# Design review: a minibinder against an actinomycete GNAT acetyltransferase

The starting design was a 63-residue minibinder that met its target, a GNAT family acetyltransferase from Actinomycetes, through its second and third helices and the loop between them.

Target sequence: MSVDVRLHHHDADQARRIVDELVSLYLAVYPDGGEFHSEDRYRRQLGGHMQAPGWELVTATAKGELVGYAYGFPLSAQTRWWSGIQQPVPAGFTQESGTRTFALSELLVRPSWQHRGIGRALHHELLGTRAEERSTLLADPDNFVAQAAYRSWGWRKITKLQPSWNGAPLYDVLTRPGGQLRSG

Starting binder sequence: DEDDEDDEDDKNISEEEIIEFFDWLEKKGINFDDLVSGDPKKAFRKLKKKHYPKFLKERRKKQ

Computed backbone of the complex, before any changes:
Amino acid sequence: MSVDVRLHHHDADQARRIVDELVSLYLAVYPDGGEFHSEDRYRRQLGGHMQAPGWELVTATAKGELVGYAYGFPLSAQTRWWSGIQQPVPAGFTQESGTRTFALSELLVRPSWQHRGIGRALHHELLGTRAEERSTLLADPDNFVAQAAYRSWGWRKITKLQPSWNGAPLYDVLTRPGGQLRSG
Amino acid sequence: DEDDEDDEDDKNISEEEIIEFFDWLEKKGINFDDLVSGDPKKAFRKLKKKHYPKFLKERRKKQ
């Protein structure tokens, strides 16, 4: 990064002070929000995720302005994350302990700050501190740019998943090996 | 600013070719990492407009 961009880690309690900024940036990245991509929907989703023990946020700031962030949370032993798998997975794949799988749930960069490597920096900073055995995310099969970025960061497609709510999209399930360090 | 997304003039770009194109972009050090969010069609169109012709020339030389 050629501009002075600072990365900072937050737990859920610290992040409560900046929820309005997180929401504002989300809406700036998705300006065609509609009812289902609305501020109220995002606030409920974010608030629900922040209740997970081990929830973690990394923010990127430049000149005191929030320019990007990434967050995730560990999957609990009671998780419903794996509900709706559409293709067979290996035995034991969906077992969770609270320390096995970190779910990367949001990664975004302010449009005027894109093409500077901030997204990769956020991804690596967040996941580089995690001790879980693996990470997971849900990706739009038709978003080729995001799929390519995830693949370049070591994510593999493992299965497909469709949430149980009416009209839910079909997602690709991607996983990435844990261990904090990438060789190379 | 050229807006031809409704034109759909892109021909027969297979999933395999799309993967190959992005692998080539990464090899060239071209940054697309920040485009994981936002409008995926606009992001892809922009990358193609700027880089796809050179990718095709270099791919043909591999034969």

In the binder's loop, Asp34 hydrogen bonded to the target backbone from Gln114 to Gly119, where a loop turns into a helix. Binder Asn31 and Leu35 lay against target His115, while binder Val36 sat among target Leu107, Ala146, Tyr150 and Trp153. The binder's helices covered a hydrophobic patch around target Phe144 and Val145. All structures here were modeled, so every effect on binding is a prediction rather than a measurement.

## The binder's loop and the target surface around it

Trial 1 changed binder Phe32 to Tyr, and in comparison to the starting design, the variant showed no change in predicted affinity. Phe32 had rested on target Ala148 and Ala149. The variant could not be placed reliably, leaving the role of the added hydroxyl unclear. The starting design remained the current lead.

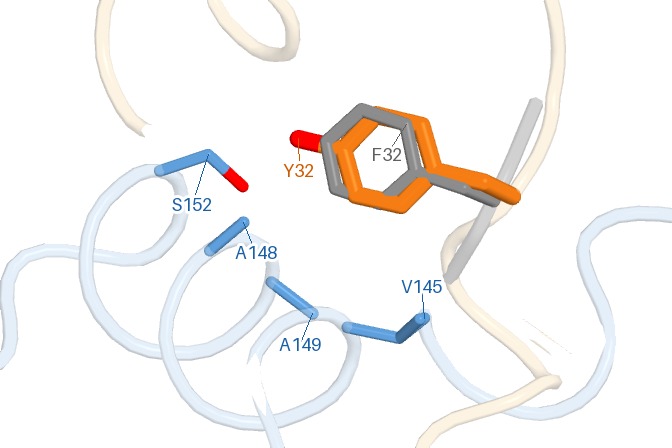
Binder Phe32 (gray) to Tyr (orange), with target Val145, Ala148, Ala149 and Ser152 in blue. The close-ups each come from a single predicted structure, whose polar contacts are dashed; a bond that most other predictions lack is treated as absent in the text.

Under binder Asp34 to Gln, in trial 2, the interface was predicted to become weaker. Aspartate's short, charged side chain suits the backbone NH groups exposed at the start of a helix. Glutamine is longer and neutral and probably fitted them less well, although its position was unresolved.

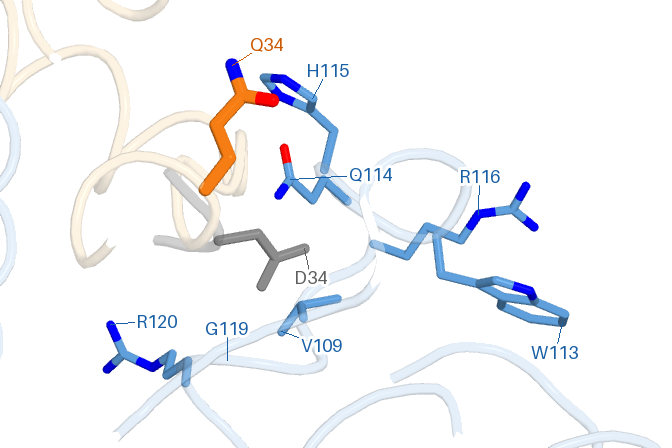
Binder Asp34 to Gln, with target Val109, Gln114, His115, Arg116 and Gly119.

Trial 3 combined Asp34 to Met, Gly38 to Phe and Phe44 to Met, and with these in place the binder was expected to bind worse. Gly38 had only grazed target Val29 and Tyr30, while binder Phe44 had covered target Phe144 and Val145. Methionine cannot reproduce aspartate's side-chain hydrogen bonds, but with no dependable structure and three simultaneous substitutions, the cause stayed open.

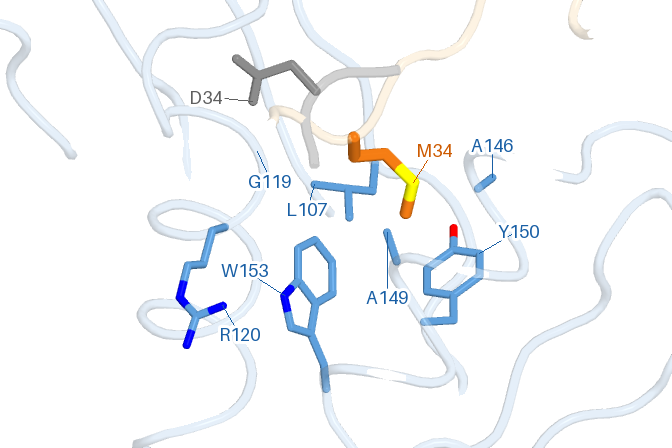
Binder Asp34 to Met, with target Leu107, Gly119, Arg120, Tyr150 and Trp153.

## Around target His115 and Tyr30

Trial 4 took binder Asn31 to Gln; relative to the current lead, predicted binding persisted unchanged. Asn31 had leaned on target His115, whereas the longer amide only brushed His115 and Gly117. That packing apparently mattered little, and the substitution was not kept.

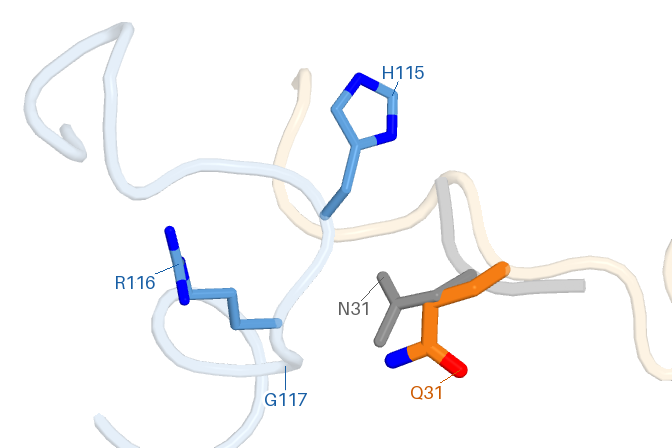
Binder Asn31 to Gln, with target His115, Arg116 and Gly117.

In trial 5, the binder carrying Asp34 to Ser showed a loss of predicted affinity against the current lead. No reliable placement emerged. Serine can hydrogen bond, but its small, neutral hydroxyl probably could not span the stretch of target backbone that the carboxylate had engaged.

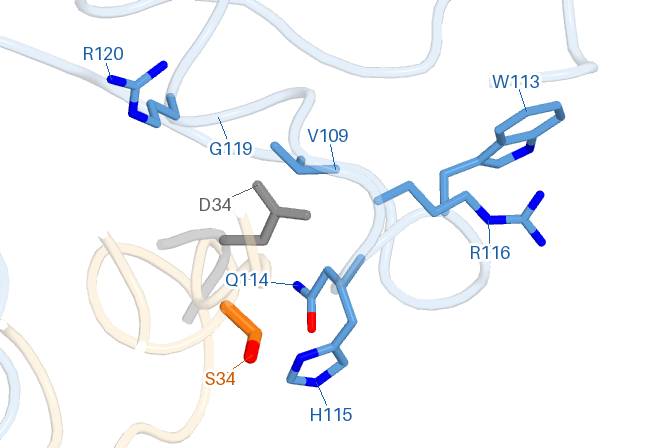
Binder Asp34 to Ser, with target Gln114, His115, Arg116 and Gly119.

Under binder Leu35 to Glu, in trial 6, the modeled interface became stronger. Leucine had touched target His115 and Val145. Glutamate gave up Val145 but stayed against His115 and formed a hydrogen bond with it, which may have outweighed the contact lost between binder Val36 and target Tyr150. This variant became the current lead.

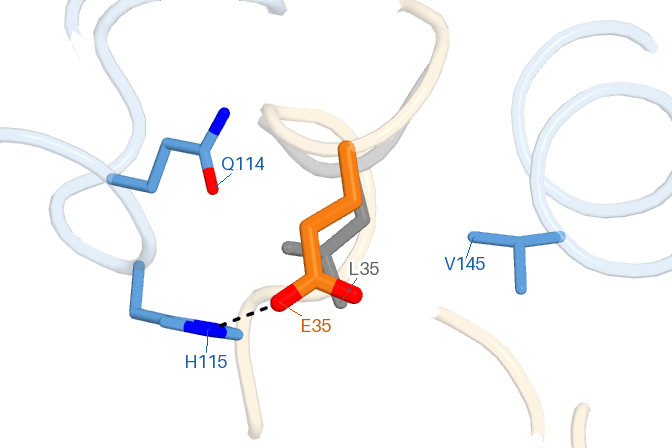
Binder Leu35 to Glu, with target Gln114, His115 and Val145.

With Gly38 to Tyr in place for trial 7, the binder was predicted to bind worse. In the current lead, the glycine backbone hydrogen bonded to target Tyr30. A bulky ring may have crowded that approach or restricted the loop's shape, though the variant's structure was too uncertain to tell.

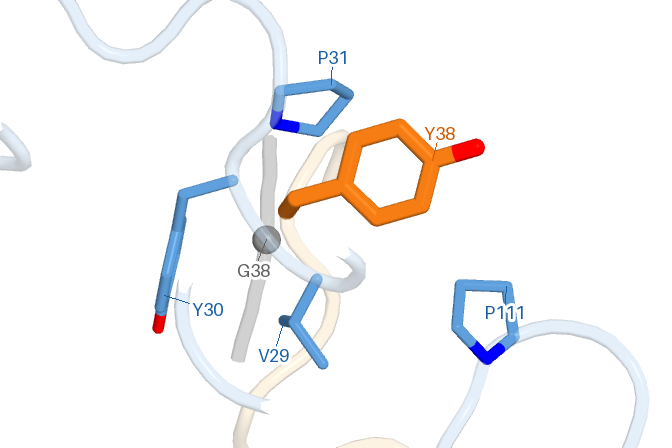
Binder Gly38 to Tyr, with target Val29, Tyr30, Pro31 and Pro111.

Trial 8 changed binder Asp34 to Tyr; relative to the current lead, computed binding deteriorated. The aspartate had still been holding the target backbone from Gln114 to Gly119. Tyrosine had no well-defined position, and a large neutral ring was probably a poor match for that tight polar turn.

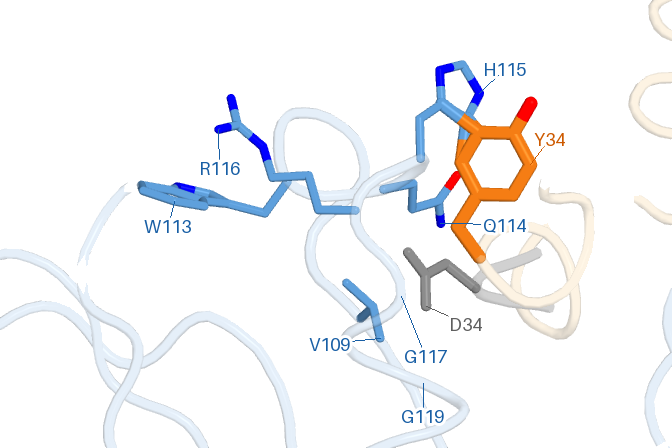
Binder Asp34 to Tyr, with target Val109, Gln114, His115, Arg116 and Gly117.

## The pocket beside target Trp153 and the adjoining turn

In trial 9, the binder carrying Asp33 to Ala, Glu35 to Leu and Val36 to Ile showed a large gain in predicted affinity over the current lead. Ile36 kept valine's contacts with target Leu107, Ala146 and Trp153, also reached Ala149 and Tyr150, and made a backbone hydrogen bond to Asn143. Binder Ala33 stayed on target Trp153 but left Arg120. The restored Leu35 lay against target Gln114 and His115 without glutamate's hydrogen bond.

Elsewhere, binder Asn31 gained contact with target Arg116 and Gly117, and binder Ser37 with target Tyr30, while binder Leu47 parted from target Val145. Fuller packing of the pocket and removal of negative charges flanking binder Asp34 were both plausible reasons for the gain, but no substitution was isolated. All three were carried forward in the current lead.

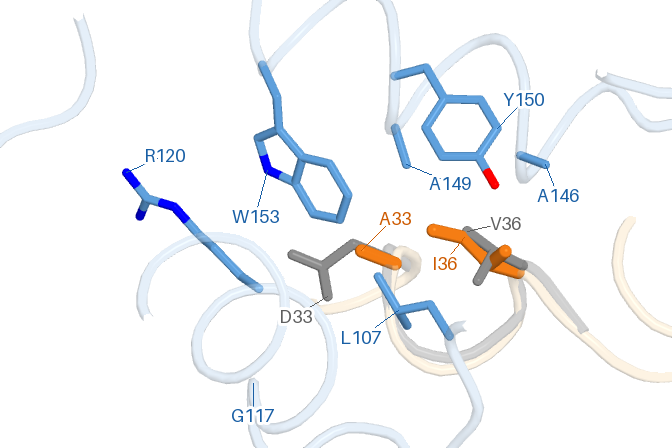
Binder Val36 to Ile and Asp33 to Ala, with target Leu107, Arg120, Ala146, Ala149, Tyr150 and Trp153.

Under binder Asn31 to Phe, Asp34 to Phe and Leu35 to Val, in trial 10, the interface was predicted to become much weaker. Asn31 and Asp34 had both hydrogen bonded to the backbone of the target's His115 turn, with binder Leu35 packed alongside. Phenylalanine side chains cannot replace those bonds, which offered a likely explanation, but no trustworthy arrangement emerged and the individual effects could not be separated.

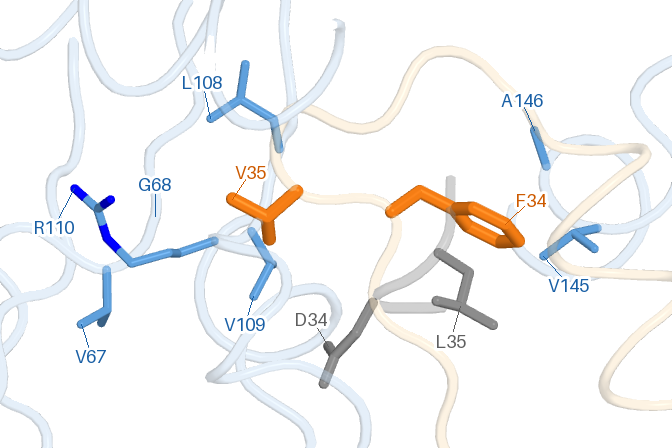
Binder Asp34 to Phe and Leu35 to Val, overlaid on the earlier design's pose, with target Leu108, Val109, Arg110, Val145 and Ala146.

## The target's Phe144 helix and the loops nearby

With Ile18 to Ala, Ile19 to Arg and Gly38 to Met in place for trial 11, the binder was expected to bind far worse. Ala18 still touched target Phe144, though with a smaller side chain. Binder Ile19 had just reached target Arg151, and arginine now pressed a like charge against it. Binder Met38 lost glycine's backbone hydrogen bond to target Tyr30 and merely skimmed Gln114.

The binder also lost the contacts of Asn31 and Ser37 with target Arg116 and Tyr30, respectively, and its Ile36 hydrogen bond to target Asn143. A new salt bridge between binder Glu15 and target Lys157 evidently did not compensate. Repulsion, thinner packing and a disturbed loop could each have contributed.

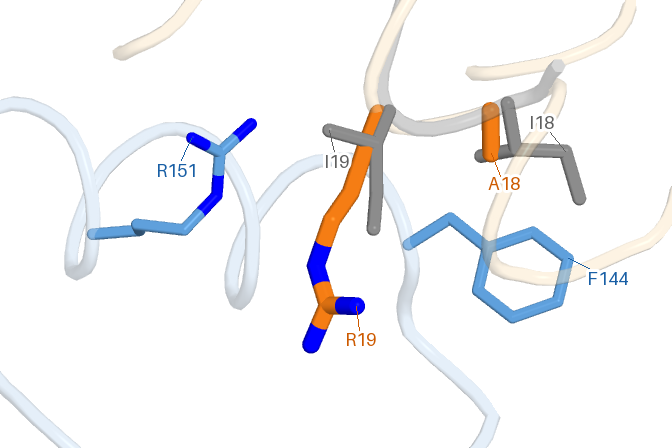
Binder Ile19 to Arg and Ile18 to Ala, with target Phe144 and Arg151.

Trial 12 took binder Asp34 to Asn; relative to the current lead, predicted binding deteriorated sharply. Asparagine is nearly the same size, but lacks the charge and replaces an accepting oxygen with a donating NH2. Although its contacts could not be established, the result suggested that the target backbone from His115 to Gly119 favored the carboxylate itself.

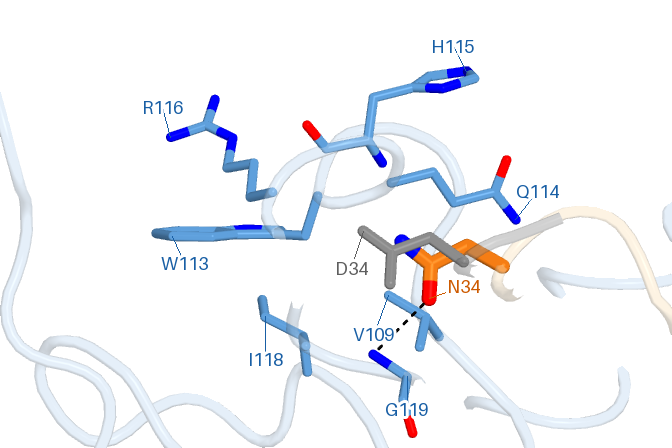
Binder Asp34 to Asn, with target Gln114, His115, Arg116, Ile118 and Gly119.

In trial 13, the binder carrying Phe32 to Tyr showed a large gain in predicted affinity over the current lead, and replaced it. The ring stayed on target Ala148 and Ala149 and left Val145, while the hydroxyl hydrogen bonded to the Ala148 backbone. The same substitution had been neutral in trial 1. The two backgrounds differed only at binder positions 33 and 36, so Ala33, Ile36 or both may have seated the loop where the hydroxyl could reach its partner.

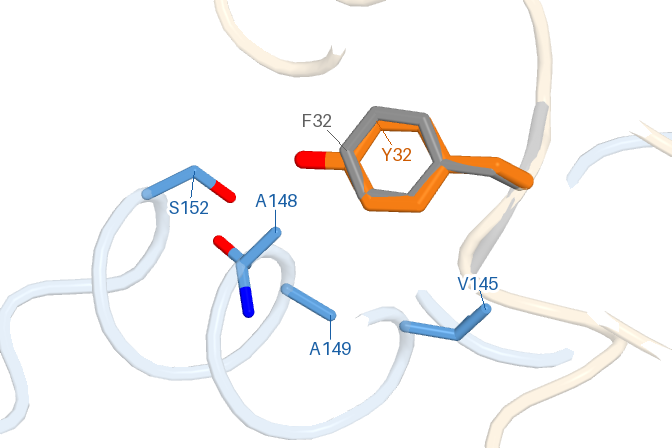
Binder Phe32 to Tyr, with target Val145, Ala148, Ala149 and Ser152.

Under binder Tyr32 to Val, in trial 14, the modeled interface became much weaker. The variant's placement was uncertain, but valine has no hydroxyl for the target's Ala148 backbone and was probably too short to cover Ala148 and Ala149 as the ring had.

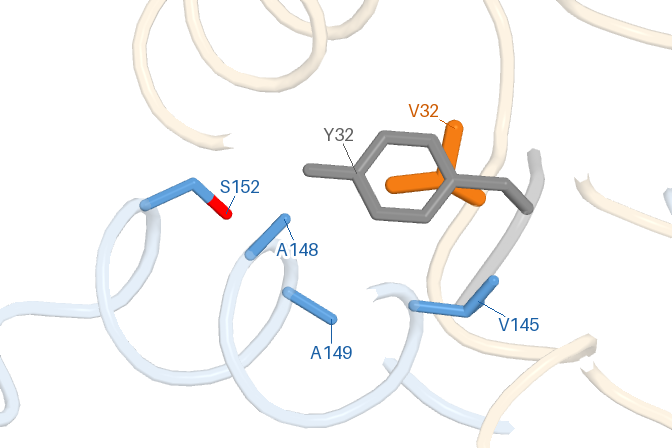
Binder Tyr32 to Val, with target Val145, Ala148, Ala149 and Ser152.

With Ala43 to Met in place for trial 15, the binder was predicted to bind about the same. From this site in its third helix, both side chains made only glancing contact with target Val145. The extra length apparently found nothing more to cover, and alanine was retained.

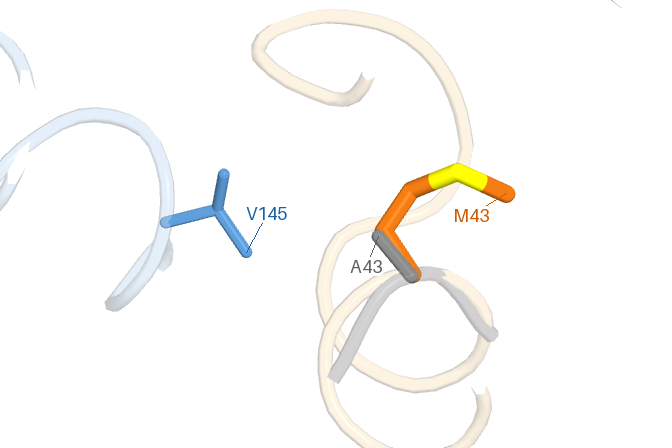
Binder Ala43 to Met, with target Val145.

Trial 16 changed binder Asp34 to Thr; relative to the current lead, computed binding deteriorated greatly. No dependable structure showed where threonine sat. Neutral and branched close to the main chain, it probably could not reproduce aspartate's bonds to the target backbone from His115 to Gly119.

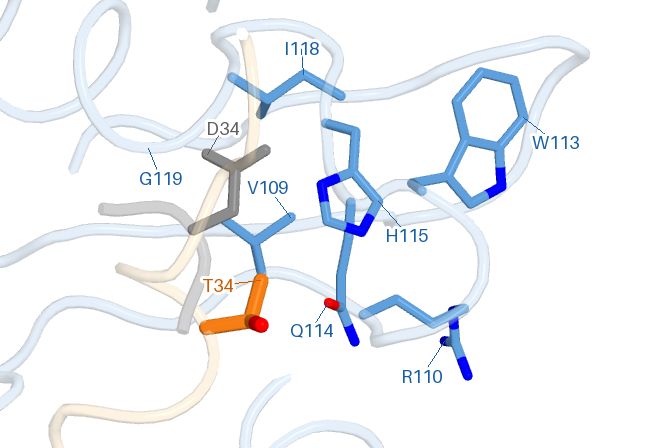
Binder Asp34 to Thr, with target Val109, Gln114, His115, Ile118 and Gly119.

## The interface as a whole

The best design came from trial 13 and was predicted to bind far better than the start. It carried Phe32 to Tyr, Asp33 to Ala and Val36 to Ile, with position 35 back at leucine, and its interface was modeled with confidence.

Final binder sequence: DEDDEDDEDDKNISEEEIIEFFDWLEKKGINYADLISGDPKKAFRKLKKKHYPKFLKERRKKQ

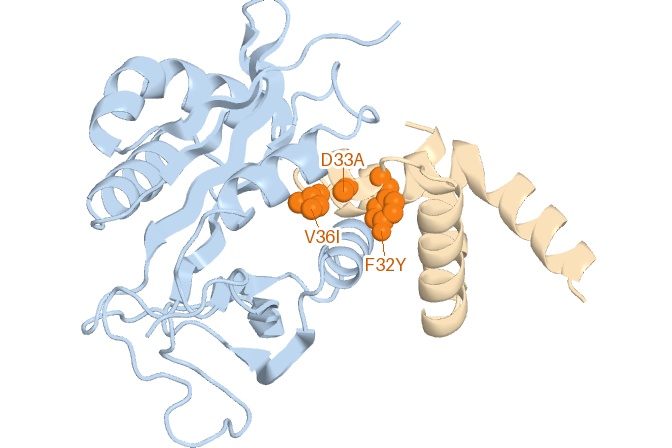
The final complex, with the target pale blue, the binder pale orange and the side chains that differ from the start as orange spheres.

The predictions favored a binder anchored by its loop, with Asp34 facing the target backbone from Gln114 to Gly119. Around that anchor, they favored binder Tyr32, whose ring and hydroxyl both engaged the target helix, and the combination of a small Ala33, Leu35 and a hydrophobic Ile36 in the pocket beside target Trp153. Binder position 35 was less settled, since glutamate had helped in the starting background. The binder's Ile18, Phe22 and Phe44 supplied hydrophobic cover for target Phe144, though none was varied alone. Glutamine at binder position 31 and methionine at 43 were tolerated without benefit.

The predictions argued most consistently against replacing binder Asp34, even with asparagine, and also against trading the ring at position 32 for valine. They disfavored bulky side chains at binder Gly38 and, less certainly, a positive charge at binder position 19 beside target Arg151.